# Fitting a minibinder around a phenylalanine on a sponge protein

A phenylalanine on the target was the most distinctive residue of this site, with a cluster of binder side chains gathered around it in the starting model. The target was a death domain-containing protein from Amphimedon queenslandica, and the binder was a helical minibinder of 87 residues. All structures and binding outcomes here were computed, not measured.

Target sequence: MATPFVKESKRHQPLKIFDLDKILTLLKRHRFSSHRYYDLGLDLGLHSHTLHDIENKYYGDADRCLRECLIAWLLQRDSVMRGGPTYDALIQALRKMGANAVADGIEEDSKE

Starting binder: QSLRAFISQFSLAQKKRVIKALIEELKELVKENGGEKFKAKDIKAIIKKYKNNPDELIYNLFEYAKKKGLKYLDDNKQMEIIRQYAQ

Modelled complex:
């Protein structure tokens, strides 16, 4: 039996690589500092080796390093967390690193 | 090793899964961009042009995405995406 369409919360929808620019826009809108990419990457589940390689390759370009960390996360490199990449996972990682205002802003936007 | 040679290694069933996933993602980008940056008619034209050639369809869907601004999709990232969607 078919159920009616129910609009799902974007917070728990799987994110895919084509969502990258939207995620970067949300982080910038809510004033996430790109230089904190390493801490964010760790809290998203990326291994320190992955983050170190990104840092070495793009040293001095924090915006590029942030973008490459998010790419690695969206492509589920390293140990993929159960449930995959979602806005919920991003919000939780931001809260873990103390970026609560950023997390609050993204949480409110993801309800749309 | 060219991207086309990489694509050719997948089964038809795997390629169909990749194509379905790519079209779904591009259609979402059309909705999110108000039909201006990514256009439904462009996607339909690519599908029509390559519908009997899955390898070229995959290749040209990625080329369309890159041309329209997803420049981060270099060959290595495309290979990762293809492996993931072929599952």
């Amino acid at each position: 039996m078919a159920t009616p369409f129910v609009k799902e919360s974007k917070r728990h929808q799987p994110l895919k690589i084509f969502d990258l620019d939207k995620i970067l826009t949300l982080l910038k809108r809510h004033r996430f500092s790109s230089h904190r990419y390493y801490d964010l990457g760790l809290d998203l589940g990326l291994h320190s080796h992955t983050l170190h390689d990104i840092e070495n390759k793009y040293y001095g370009d924090a915006d590029r390093c942030l973008r490459e960390c998010l790419i690695a996360w969206l492509l589920q490199r390293d140990s993929v967390m159960r449930g995959g990449p979602t806005y919920d996972a991003l919000i939780q990682a931001l809260r873990k690193m103390g970026a609560n205002a950023v997390a609050d802003g993204i949480e409110e936007d993801s309800k749309e | 090793q060219s991207l086309r040679a990489f694509i050719s290694q997948f089964s038809l069933a795997q390629k169909k899964r990749v194509i379905k996933a790519l079209i779904e993602e591009l259609k979402e980008l059309v909705k999110e961009n108000g039909g201006e940056k990514f256009k439904a008619k462009d996607i339909k034209a690519i599908i029509k042009k390559y519908k009997n050639n899955p390898d070229e369809l995959i290749y040209n869907l990625f080329e369309y995405a890159k041309k329209k601004g997803l420049k981060y999709l270099d060959d290595n990232k495309q290979m990762e995406i293809i492996r993931q969607y072929a599952q």

Binder helices 2 and 4 and the loop before helix 5 surrounded that phenylalanine, Phe18, while helix 5 lay against target Ile17, Glu68, Ile71 and Leu75. Each candidate carried mutations in the binder and was compared with its parent, the best design up to that point.

## The pocket around target Phe18 and the neighbouring loop

The first candidate combined L22F in helix 2 with G69P in the loop. Binder Leu22 had only grazed target Phe18, and Gly69 had done the same to target Asp21. In summary, the pair was a predicted setback. The model could not place this binder reliably, so no contacts explained the result. A bulkier ring or a stiffer loop backbone could each have been responsible.

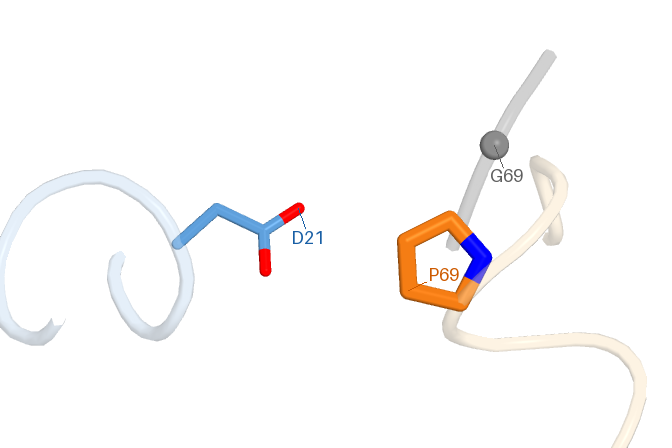
G69P laid onto the parent's pose near target Asp21, with the old residue in gray, the new one in orange and the target in blue. Only one of the repeated predictions is pictured each time, with dashes for its possible hydrogen bonds; the text follows the consensus of the predictions, so the two can differ.

E24A removed a helix 2 glutamate that had brushed target Lys16. With it applied, predicted binding was roughly maintained, and the parent was kept. Ala24 made no lasting contact. Binder Glu25 traded its hydrogen bond to the backbone of target Phe18 for a salt bridge with Lys16, and binder Leu26 and Leu73 came away from the ring. The new charge pair may have offset those losses.

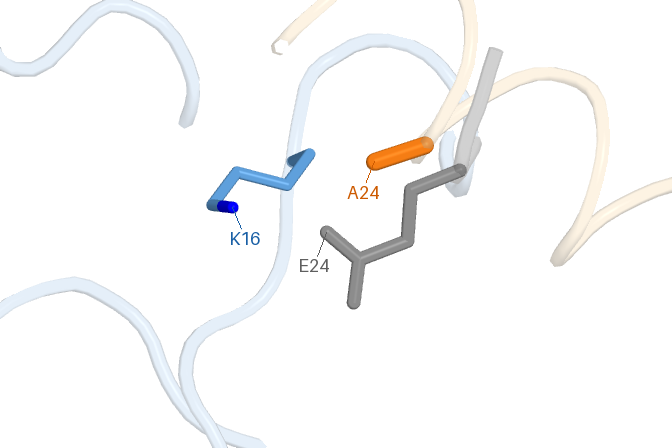
E24A beside target Lys16.

Next came L26F with E80A. Binder Leu26 had rested on target Phe18, while Glu80 in helix 5 had leaned on target Leu75 and formed a salt bridge with target Arg77. Checked in silico, this looked like a wash and was not carried forward. Phe26 still met Phe18, and Ala80 hardly reached Leu75. Binder Leu22 gained contact with the ring, but Leu73 lost it, and the Glu25 hydrogen bond went too. Either both mutations were tolerated or their effects cancelled.

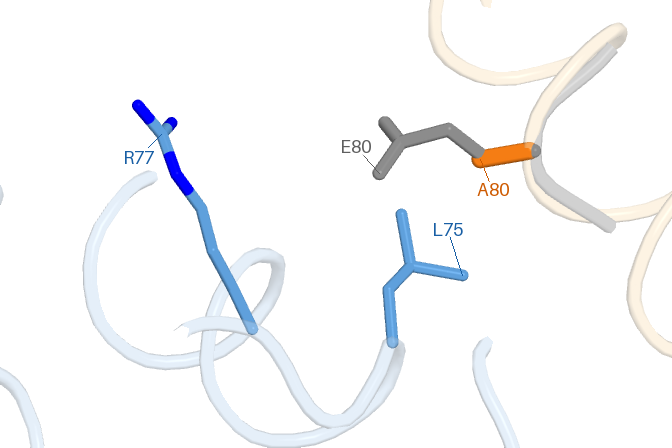
E80A with target Leu75 and Arg77.

Y72T changed a loop tyrosine that had lain across target Ile17, Leu20 and Ile71 and hydrogen-bonded to the Ile17 backbone. Honestly, the prediction looked like a large step backward. No dependable binding mode emerged. Threonine kept a hydroxyl, but it was probably too short to cover the hydrophobic patch that the ring had spanned.

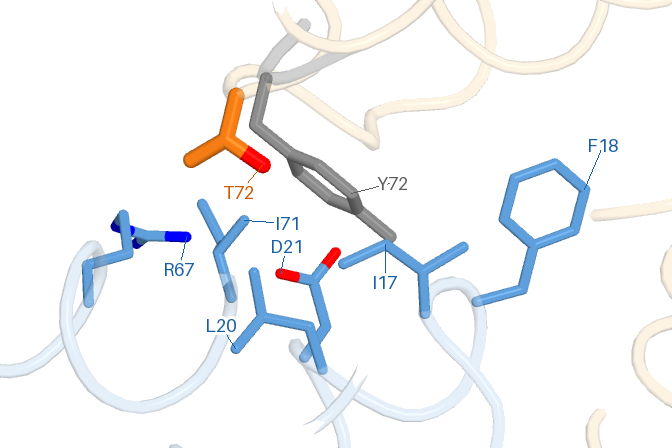
Y72T among target Ile17, Leu20, Arg67 and Ile71.

## Helix 2 and the target stretch from Lys16 to Lys22

E25H and E32L replaced two binder glutamates. Glu25 had sat against target Lys16 and Phe18, hydrogen-bonding to the latter's backbone. Glu32 had formed a salt bridge with target Lys22, though it also lay near the like-charged Asp19. The computed verdict was a setback, with no trustworthy pose. Any relief from repulsion at Asp19 may have been outweighed by losing acids that complemented the target's lysines.

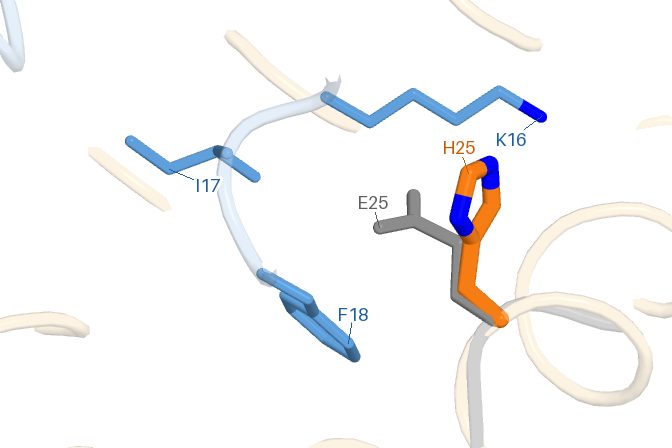
E25H laid onto the parent's pose, with target Lys16, Ile17 and Phe18.

Another candidate paired L26S, at a leucine touching target Phe18, with E32R, at the partner of target Lys22. With these applied, binding was predicted to be reduced, and the binder's placement became uncertain. Serine would have offered the ring little hydrophobic surface, and arginine would have put a positive charge near a lysine, so either could have hurt.

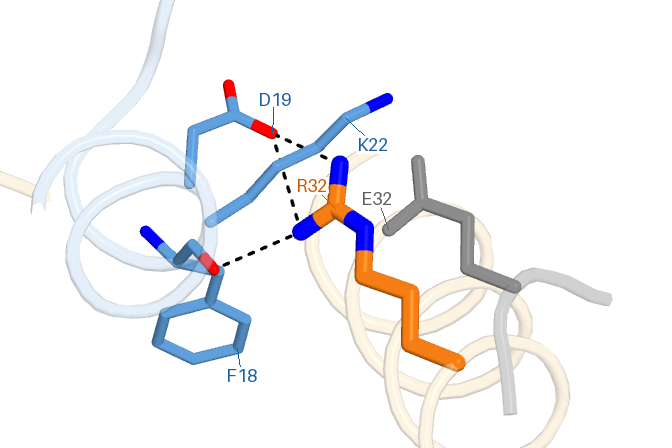
E32R near target Phe18, Asp19 and Lys22.

E25Y came with F62M. Binder Glu25 had contacted target Lys16 and Phe18, whereas Phe62 in helix 4 had no regular contact with the target. The in silico check pointed to a downgrade and gave no convincing complex. Tyrosine may have fitted poorly beside Phe18, or replacing Phe62 may have loosened the binder's own packing.

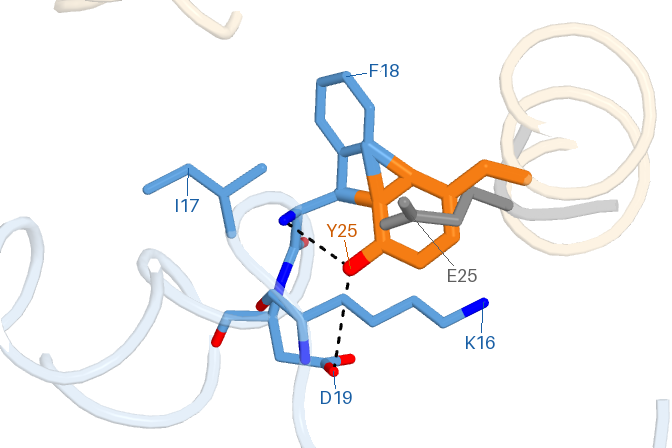
E25Y against the target stretch from Lys16 to Asp19.

L26V and Y85I changed a leucine that had met target Phe18 and a helix 5 tyrosine that had just reached target Lys16. Frankly, the modelled mutant looked like a step backward. Neither new residue held a contact with the target, and binder Leu29 and Leu73 also let go of Phe18. Binder Glu25 switched from the Phe18 backbone to a salt bridge with Lys16. The smaller, beta-branched replacements seemed to leave the ring less well enclosed.

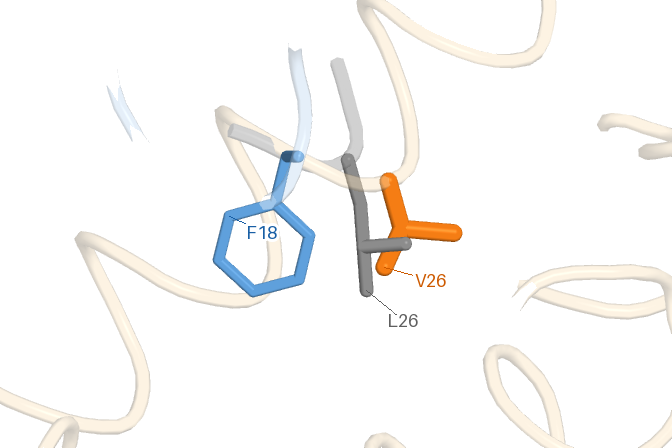
L26V beside target Phe18.

E25M and F62E again changed the glutamate by target Lys16 and Phe18, together with the phenylalanine that had no steady target partner. Overall, this was a predicted setback. The model did not settle on a pose. A charge at binder position 62 might have disturbed the fold, but this candidate could not separate that from the effect of methionine.

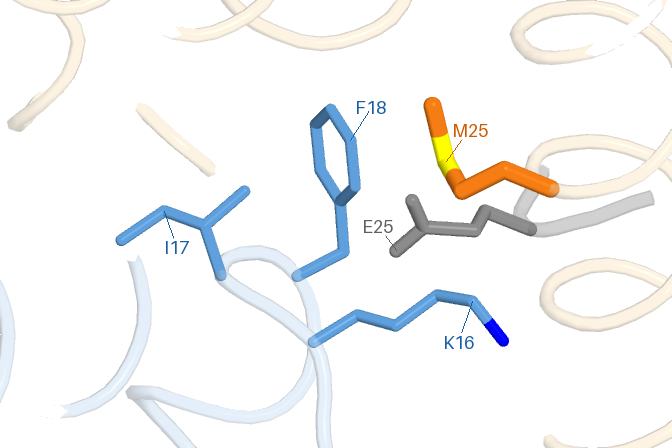
E25M with target Lys16, Ile17 and Phe18.

E25K and Q84W each replaced a residue hydrogen-bonded to the target backbone, Glu25 at Phe18 and Gln84 at Leu75. With both applied, expected binding was sharply reduced, and no reliable arrangement was found. Binder Lys25 could have repelled target Lys16, and tryptophan could have been too bulky near the end of helix 5.

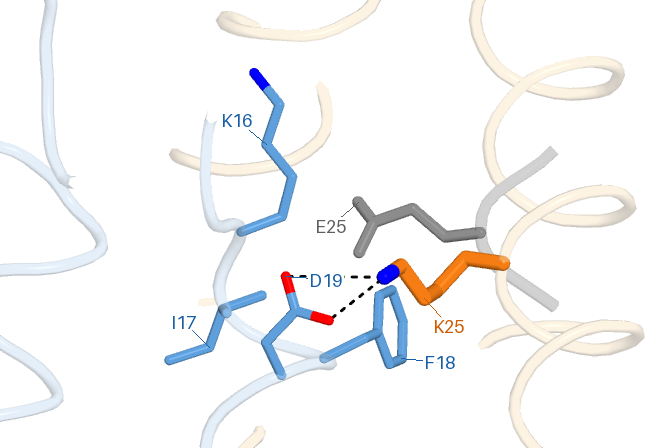
E25K near target Lys16, Phe18 and Asp19.

## The rim of the pocket and helix 5

L29K and L70M altered two leucines flanking target Phe18, one in helix 2 and one in the loop. Checked in silico, the pair looked like an upgrade, and it became the parent. Both new side chains stayed against the ring. Lys29 also hydrogen-bonded to the Phe18 backbone and formed a salt bridge with target Asp21. Lysine's greasy stem and charged tip plausibly suited this rim, although flexible Met70 could equally have supplied the gain.

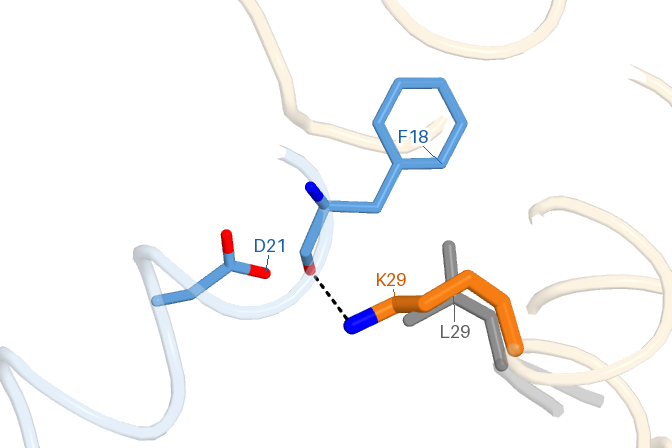
L29K with target Phe18 and Asp21.

On that parent, Q84F replaced the helix 5 glutamine that had hydrogen-bonded to the backbone of target Leu75. Honestly, this looked like a large predicted improvement, and it was carried forward. Phe84 settled against target Leu75 and Gln76, while binder Glu80 lost its contact with Leu75 and its salt bridge to target Arg77. Covering the leucine with an aromatic ring was apparently worth more than those polar interactions, which would have had to compete with water.

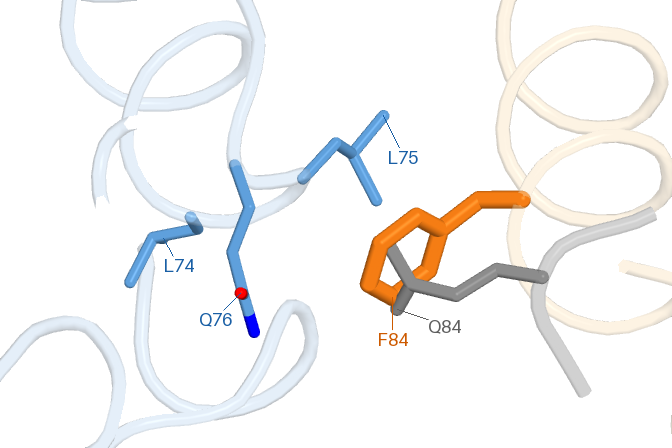
Q84F beside target Leu74, Leu75 and Gln76.

The next candidate combined A65M, at a helix 4 alanine touching target Phe18, with F84Q, at the ring lying on target Leu75 and Gln76. In summary, it was a major computed setback. Met65 still touched Phe18, and Gln84 regained its backbone hydrogen bond. Binder Leu26 and Leu73 lost Phe18, Glu25 swapped its hydrogen bond for a salt bridge with target Lys16, and Tyr72 picked up target Ile17 and Ile71. Undoing Q84F probably explained much of the drop, so the effect of Met65 stayed unclear.

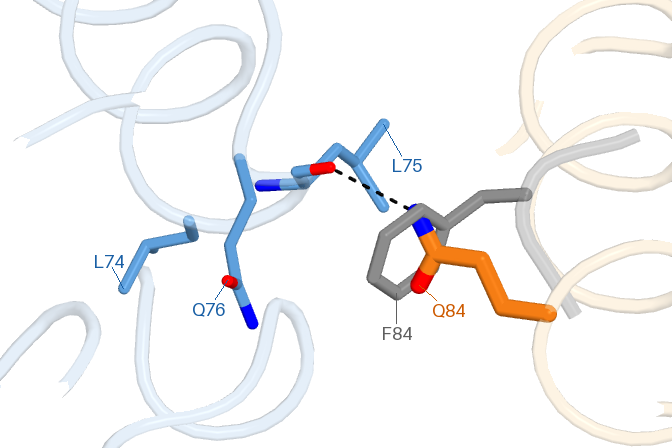
F84Q beside target Leu74, Leu75 and Gln76.

I81L exchanged isomers at a helix 5 position that had bridged target Ile17 and Leu75. With it applied, modelled binding was reduced. Leu81 kept Ile17 but lost Leu75, which binder Glu80 touched instead. Since size and hydrophobicity hardly changed, isoleucine's branching was the likely reason it had reached both.

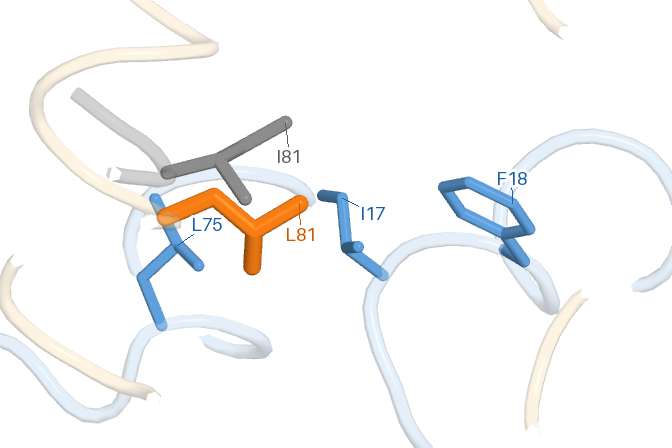
I81L with target Ile17, Phe18 and Leu75.

## Both sides of target Ile17 and Phe18

E25M and K29L replaced two helix 2 residues that had each touched target Phe18 and hydrogen-bonded to its backbone, with Glu25 also meeting target Lys16. In silico, this looked like an upgrade, and it became the parent, retaining Met70 and Phe84. Met25 stretched across target Lys16, Ile17 and Phe18, and Leu29 stayed on the ring. Binder Leu22 now met Phe18 as well, and binder Tyr85 both rested on Ile17 and hydrogen-bonded to its backbone.

A more continuous hydrophobic surface seemed to outweigh the lost hydrogen bonds. The result also cast suspicion on F62E in the earlier E25M candidate, though the backgrounds differed and methionine was never tried alone.

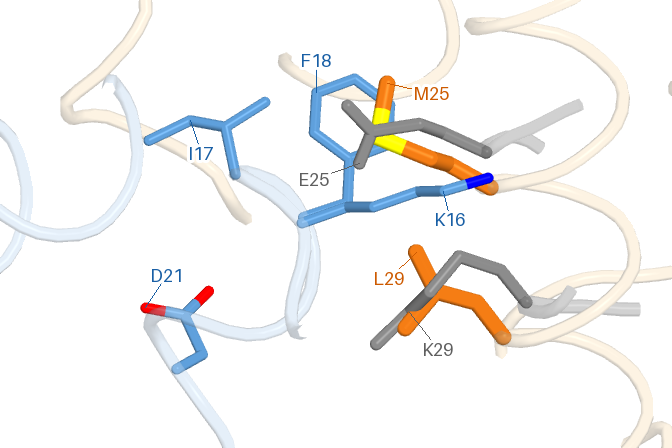
E25M and K29L with target Lys16, Ile17, Phe18 and Asp21.

L29Y was paired with K77M. Binder Leu29 had touched target Phe18, and Lys77 in helix 5 had lain on target Ile71 while forming a salt bridge with target Glu68. Frankly, the prediction looked like a big step backward. Tyr29 kept the ring contact and added hydrogen bonds to target Phe18 and Asp19, and Met77 met target Ile17 and Ile71. However, the Glu68 salt bridge was gone. Binder Glu24 also lost its salt bridge to target Lys16, Glu32 its packing against Lys22, and Tyr85 its hydrogen bond to Ile17. The new contacts apparently did not repay those losses.

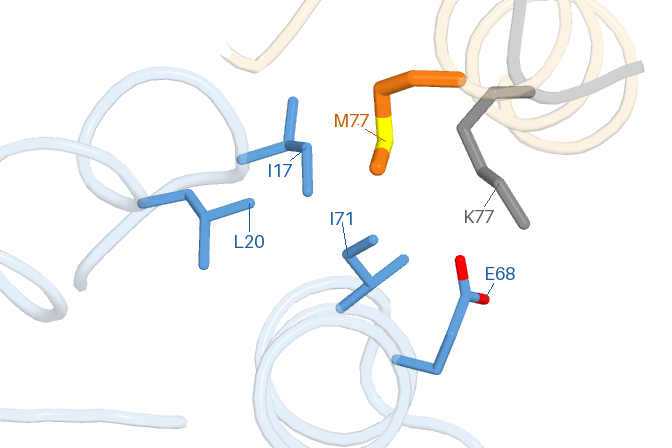
K77M among target Ile17, Leu20, Glu68 and Ile71.

L73V and I81V shortened a loop leucine that had touched target Phe18 and the isoleucine spanning target Ile17 and Leu75. The computed verdict was a severe setback, and the binder could not be placed with confidence. Trimming both side chains may have left gaps on both sides of the hydrophobic centre.

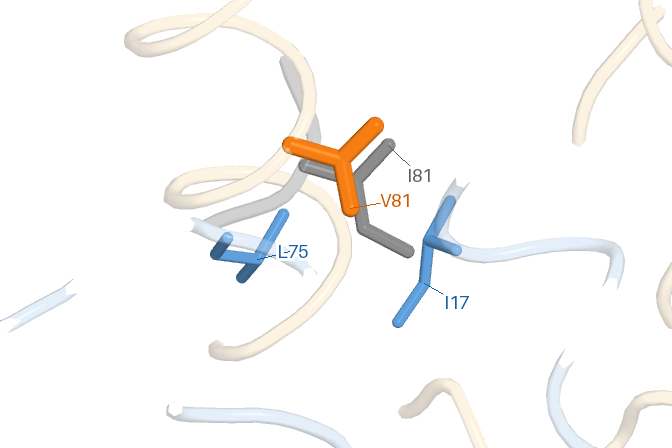
I81V with target Ile17 and Leu75.

E24D and M25Y changed neighbours in helix 2. Glu24 had formed a salt bridge with target Lys16, and Met25 had covered target Lys16 through Phe18. With these applied, predicted binding was greatly reduced, leaving no credible pose to inspect. Aspartate may have fallen short of the lysine, and a rigid tyrosine may have been unable to follow the surface as methionine had.

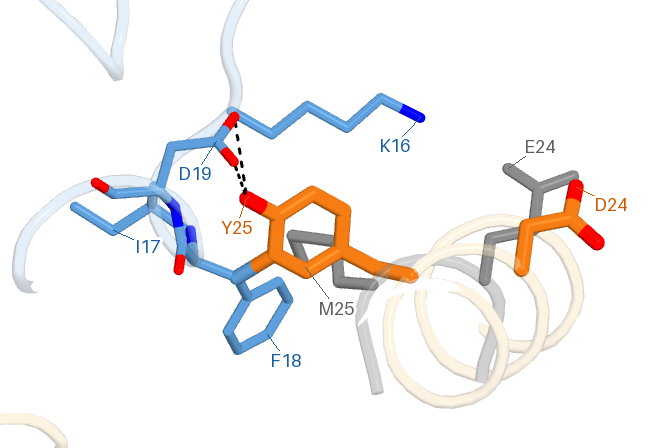
M25Y and E24D against the target stretch from Lys16 to Asp19.

## The interface as a whole

The best design was the parent produced by E25M and K29L. It differed from the start by E25M, L70M and Q84F, had a confidently modelled interface, and was predicted to bind far better.

Final binder: QSLRAFISQFSLAQKKRVIKALIEMLKELVKENGGEKFKAKDIKAIIKKYKNNPDELIYNLFEYAKKKGMKYLDDNKQMEIIRFYAQ

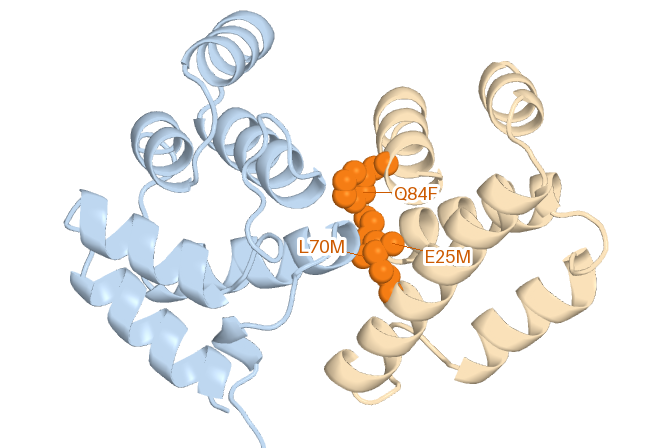
The whole final complex, with the target in pale blue, the binder in pale orange and the side chains that differ from the start as orange spheres.

The predictions favored a hydrophobic pocket around target Phe18, built from binder Leu22, Met25, Leu26, Leu29, Ala65, Met70 and Leu73. Beside it, they favored Ile81 bridging target Ile17 and Leu75, Phe84 covering Leu75 and Gln76, and Tyr72, which ended up against target Leu20 and Arg67. Those three positions had the cleanest evidence, because each was mutated alone, whereas both methionines arrived in pairs of mutations. Binder Tyr85 added packing and a backbone hydrogen bond at target Ile17.

Around the edge, the favored design kept complementary charges, with binder Glu24, Glu32 and Lys77 facing target Lys16, Lys22 and Glu68, respectively. Alanine had been tolerated at position 24 before that salt bridge formed.

The clearest things to avoid were threonine at binder position 72 and leucine at 81. Paired mutations argued more tentatively against smaller side chains at 26, 73 and 81, tyrosine, histidine or lysine at 25, replacing Phe62, and giving up the native charges at 32 and 77. Overall, the predictions favored closely fitted nonpolar side chains over target Ile17, Phe18 and Leu75, bordered by matching charges.